Designing a Minibinder for GemA

The starting design was a 70-residue minibinder that laid two helices against a largely helical surface of the GemA protein from Desulfuromonadales. All structures and binding changes described here came from computer prediction, not from experiments.

The target sequence: MPSRSDLAKIHIAKKELGLDDATYRGILRNRYHRDSAAGLSVPEAADLLELFRAKGWRPASLRQLGLLHLLWHQLEVGGAVRHPEEGALTAFIEHVTGRSDLRRLTVREASRVIEMLKKWRERVETEKRRH

The starting binder: SIEETVRGKERALKTLLMMNNNAMKDHRDAEKAGDKERARRAKELVDTLEPTVILTFMAMKRVIRAVEAQ

Structure prediction before any mutation:
């Protein structure tokens, strides 16, 4: 259960960011499966506060999406992607993030996927240099 | 036309991706051969092409989004 301090911080952050109630409730339902901030766990409240601080709830930028597609393409051509069929990237992202629609991917989610793809590319490139 | 513009950017994107992949292969081949100068040039090309791919992708998506907003 979040502390009074955490709940107050969440309320202040919501107000400072200018979040409307529909967007705020959408974050609670979609990201945490809760109806209110009081229903969050302590780790979930901490995650929400960091999301607000980093503005990670915003839609992923076109630059992030472009980088994501570049990295995926490089892995496909490099042979790391076993089933390089249409929709394979979307399926991978859904597996990692729970998002079925790339257009709804957030900044924080996109950053996480990009980091994963960069590390995967590094492993593949290192392996190709050894052999 | 707008459709022609999007198709042109899509073709440019495919070409840039192919060039990026060829440069990555050239970099690996140069490193295997111990050819440090070739490896350096290939890596420089990879580093140049990656942001160009991203900018081309962004330009294409901006055109598509502008059409959808009409």

The binder's first helix ran from target H73, Q74 and V77 to a charged patch at target E125, K128 and R129. Its second helix covered a leucine-rich stretch from target L62 to L70 and made a salt bridge to target R121. Each candidate carried one substitution in the working design, meaning the best design up to that point, and was compared with it.

1. N21L, in the first helix, was predicted to be very harmful. The asparagine had hydrogen-bonded to target H73 and rested against V77, whereas the leucine candidate could not be placed reliably. Leucine is similar in size but has no polar group, so losing that bond was a plausible cause.

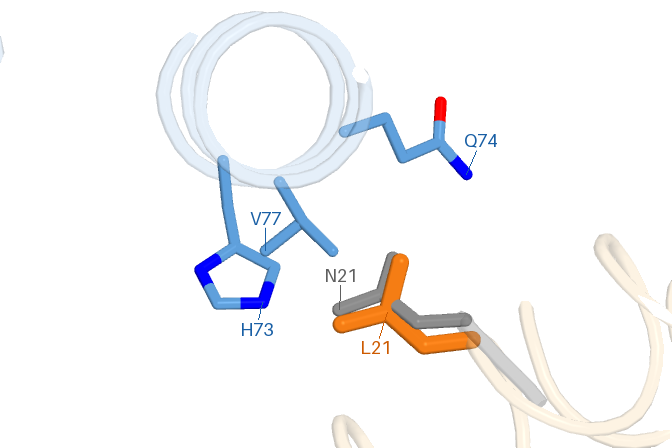
N21L is overlaid on the earlier pose near target H73, Q74 and V77, with the old side chain gray, the new one orange and target residues blue. Dashes in these pictures mark polar contacts in a single prediction; the discussion ignores those that don't recur across predictions.

2. Further along that helix, R28N was predicted to be harmful. Arginine had formed a salt bridge with target E125 while lying against the like-charged K128. The new binding arrangement was uncertain, but a short, neutral asparagine could not have supplied the same charge pairing.

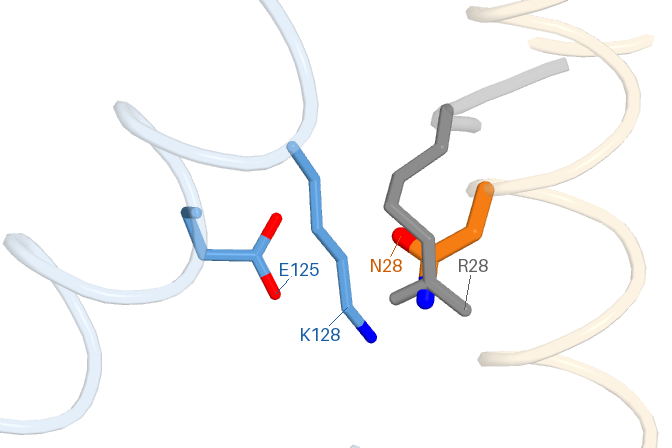
R28N is shown with target E125 and K128.

3. In the second helix, E50M was predicted to be strongly harmful. Glutamate had touched target L70, hydrogen-bonded to Q74 and paired with R121. No dependable complex emerged with methionine, probably because it could offer nonpolar contact but replace neither polar interaction.

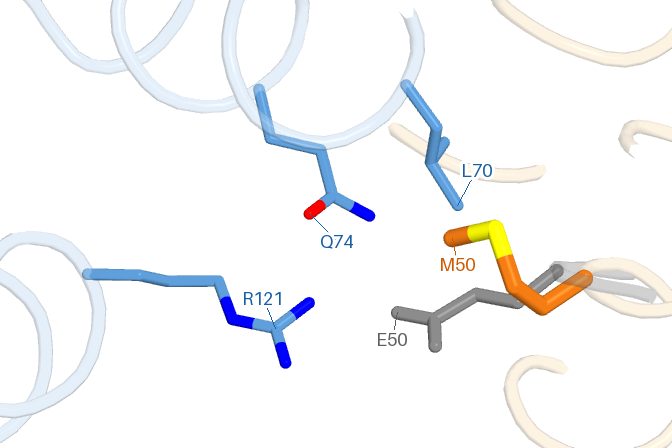
E50M is overlaid on the earlier pose beside target L70, Q74 and R121.

4. The prediction for R62I, late in the binder's second helix, was very harmful. This arginine had only grazed target L62, and the candidate had no trustworthy placement. So slight a contact did not explain the loss.

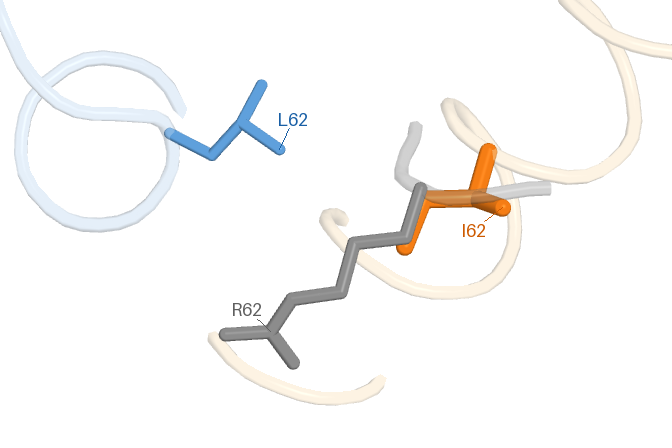
The binder's R62I is shown with target L62.

5. F57H, also in the second helix, was predicted to be severely harmful. Phenylalanine had lain over target L65, G66 and H69, where glycine leaves room for a ring. Histidine left the docking in doubt, perhaps because its smaller, more polar ring suited that surface poorly.

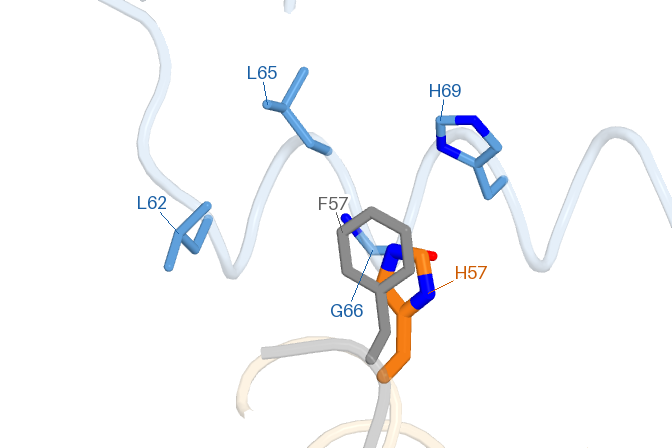
F57H is overlaid on the earlier pose with target L62, L65, G66 and H69.

6. One turn along, K61M was predicted to be very helpful. Both lysine and methionine rested against target L62, so the partner stayed the same. Methionine presumably gave that leucine a flexible, nonpolar neighbor without the cost of partly burying a charge. This candidate became the working design.

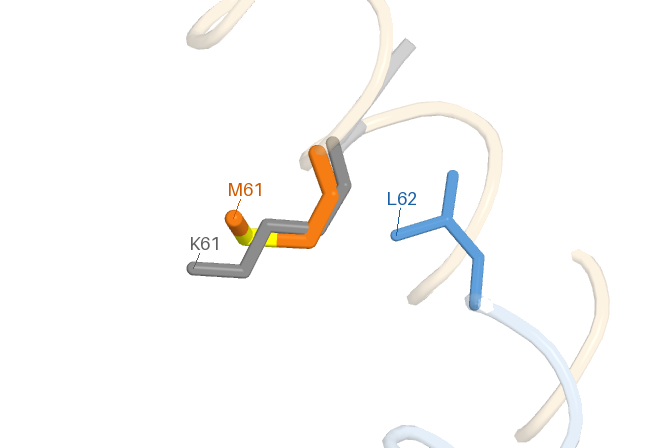
K61M is shown beside target L62.

7. Back in the first helix, R28Y was predicted to be highly harmful. Tyrosine kept contact with target K128 but gave up the salt bridge to E125. Binder N20 and K32 also lost their hydrogen bonds to target Q74 and the K128 backbone, respectively, and binder V53 left target L70. The bulky ring may have shifted the whole binder.

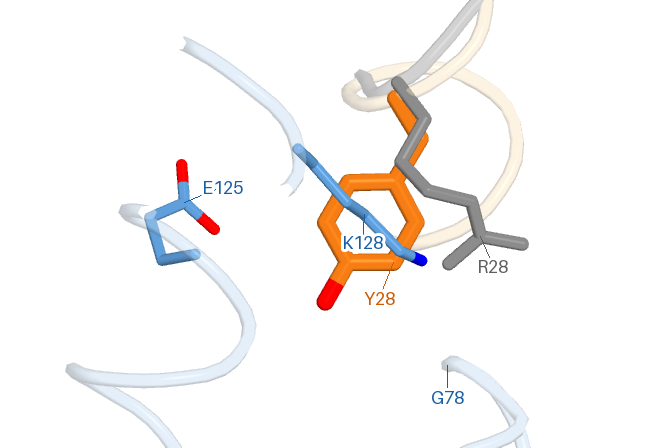
R28Y is shown with target G78, E125 and K128, with the old binder overlaid on the new pose.

8. R28I, at the same position, was predicted to be very harmful. Isoleucine still touched target K128 but no longer engaged E125. This suggested that nonpolar contact with the lysine could not stand in for arginine's reach and positive charge.

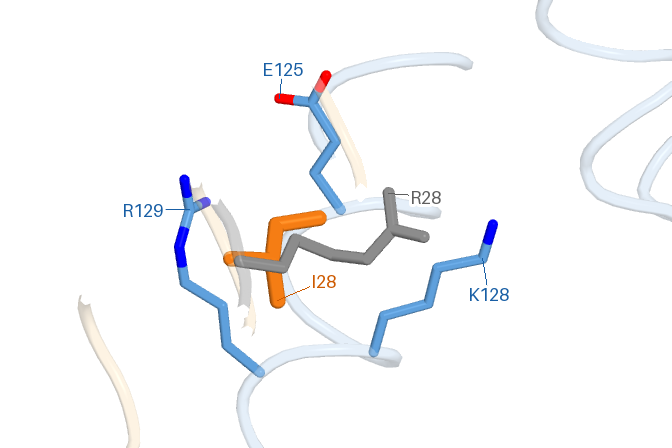
R28I is shown among target E125, K128 and R129.

9. E50F put an aromatic ring into the second helix and was predicted to be strongly harmful. The candidate's position on the target was unresolved. Like methionine, phenylalanine could not reproduce glutamate's bonds to target Q74 and R121, which pointed to a need for polar chemistry despite the neighboring L70.

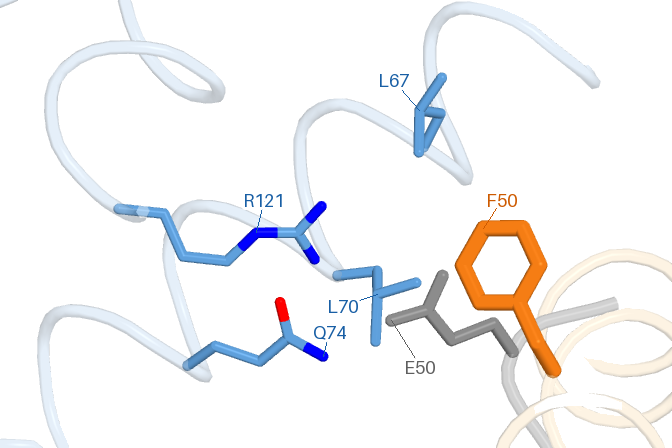
E50F is overlaid on the earlier pose near target L67, L70, Q74 and R121.

10. Next door, P51E was predicted to be helpful. Proline had made no consistent contact with the target, while glutamate formed a salt bridge with target R63. Removing proline may also have steadied the second helix, and the two effects could not be separated. P51E joined K61M in the working design.

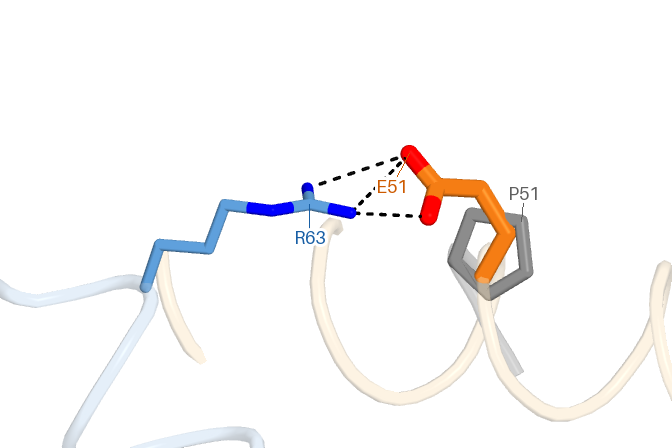
P51E is shown with target R63.

11. V53P, in the same helix, was predicted to be severely harmful. Valine had sat against target L70, and with proline no convincing complex formed. Proline lacks the backbone hydrogen that helical bonding needs, so it probably distorted this central part of the binding surface.

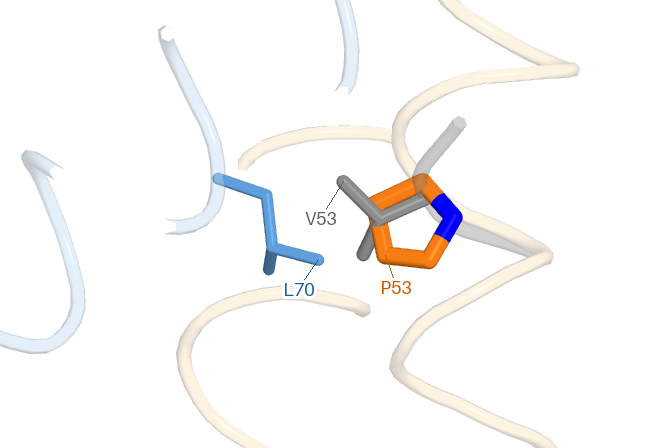
V53P is overlaid on the earlier pose beside target L70.

12. The second-helix substitution M58L was predicted to be very harmful. Methionine had fitted against target L62 and R63, but the leucine candidate could not be positioned with any certainty. Both side chains are hydrophobic, so the difference may have lain in methionine's longer, unbranched shape.

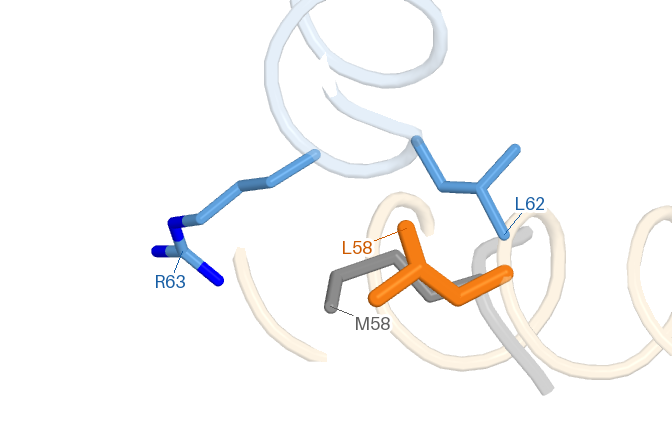
M58L is shown with target L62 and R63.

13. R28A trimmed the first-helix arginine to a methyl group and was predicted to be harmful. Alanine kept neither the bridge to target E125 nor the contact with K128. Binder K32 also lost its hydrogen bond to the target K128 backbone and its contact with R129. Every replacement for R28 had removed the positive charge, their likeliest shared weakness.

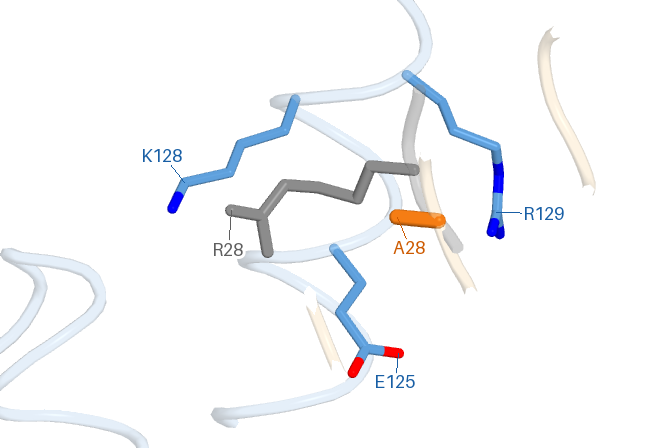
R28A is shown near target E125, K128 and R129.

14. In the second helix, V53Y was predicted to be helpful. Tyrosine retained valine's contact with target L70 and also reached H69, lying against it and forming a hydrogen bond, which probably explained the gain. Elsewhere, binder L17 picked up target Q74 and V77, binder R28 met target R129, and binder M24 left target Q74. V53Y was carried forward.

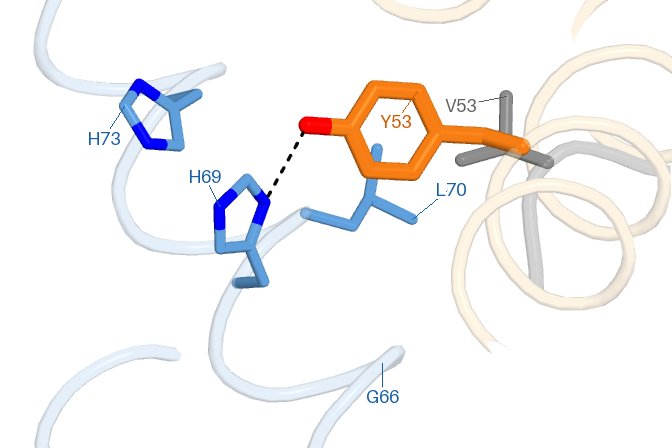
V53Y is shown with target G66, H69, L70 and H73.

15. K32L, toward the end of the first helix, was predicted to be harmless, leaving binding about unchanged. Lysine had hydrogen-bonded to the backbone of target H131, whereas leucine merely brushed target R129. That bond to the end of the target chain apparently mattered little. The working design kept its lysine.

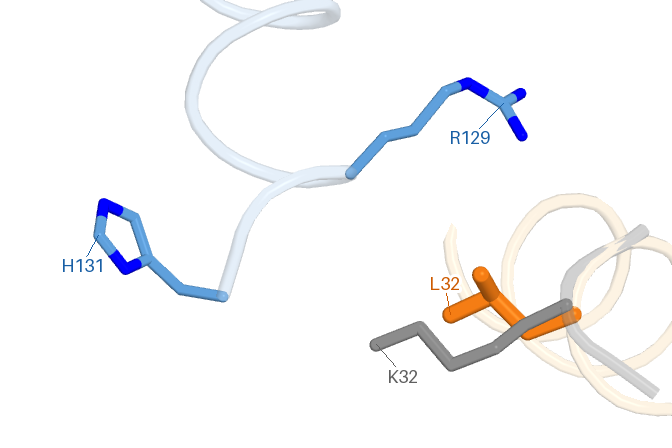
K32L is shown beside target R129 and H131.

16. Y53I, in the second helix, was predicted to be harmful. Isoleucine held on to target L70 but lost both interactions with H69. Binder M24 returned to target Q74, while binder L17 lost target Q74 and V77 and binder M18 lost target V77. The pattern resembled that of valine, supporting the idea that tyrosine's reach and hydroxyl group mattered.

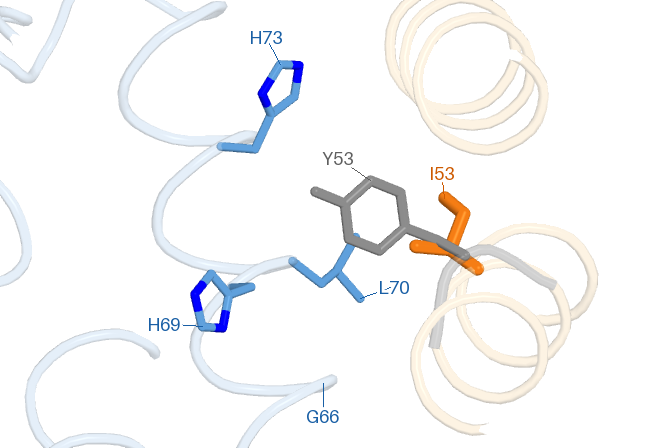
Y53I is shown with target G66, H69, L70 and H73.

The best design overall was candidate 14, which combined K61M, P51E and V53Y. Its interface was confidently modelled, and its predicted binding was far better than that of the start.

Its sequence: SIEETVRGKERALKTLLMMNNNAMKDHRDAEKAGDKERARRAKELVDTLEETYILTFMAMMRVIRAVEAQ

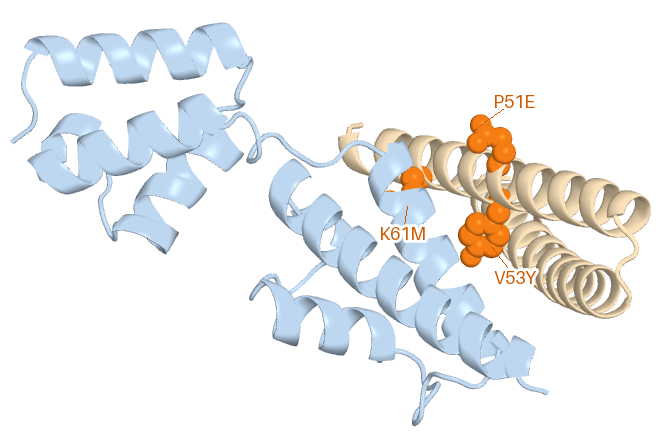
The final complex is shown with the target pale blue, the binder pale orange and the side chains from P51E, V53Y and K61M as orange spheres.

So what did GemA want from a binder? Along the second helix, the predictions favored nonpolar side chains of particular shapes: phenylalanine at 57 over target L65, G66 and H69, and flexible methionines at 58 and 61 against target L62. At 53 they favored tyrosine, which could touch target L70 while hydrogen-bonding to H69.

Around that core they favored matched polar partners: glutamates at binder positions 50 and 51 for target R121 and R63, arginine at 28 for target E125, and asparagine at 21 near target H73 and V77, although its hydrogen bond was absent from the final model. Binder position 32 tolerated leucine. The predictions argued against hydrophobic replacements at binder positions 21, 28 and 50, proline within the second helix, histidine at 57 and leucine at 58. They also disfavored isoleucine in place of binder R62, a reminder that a residue with little target contact was not necessarily free to change.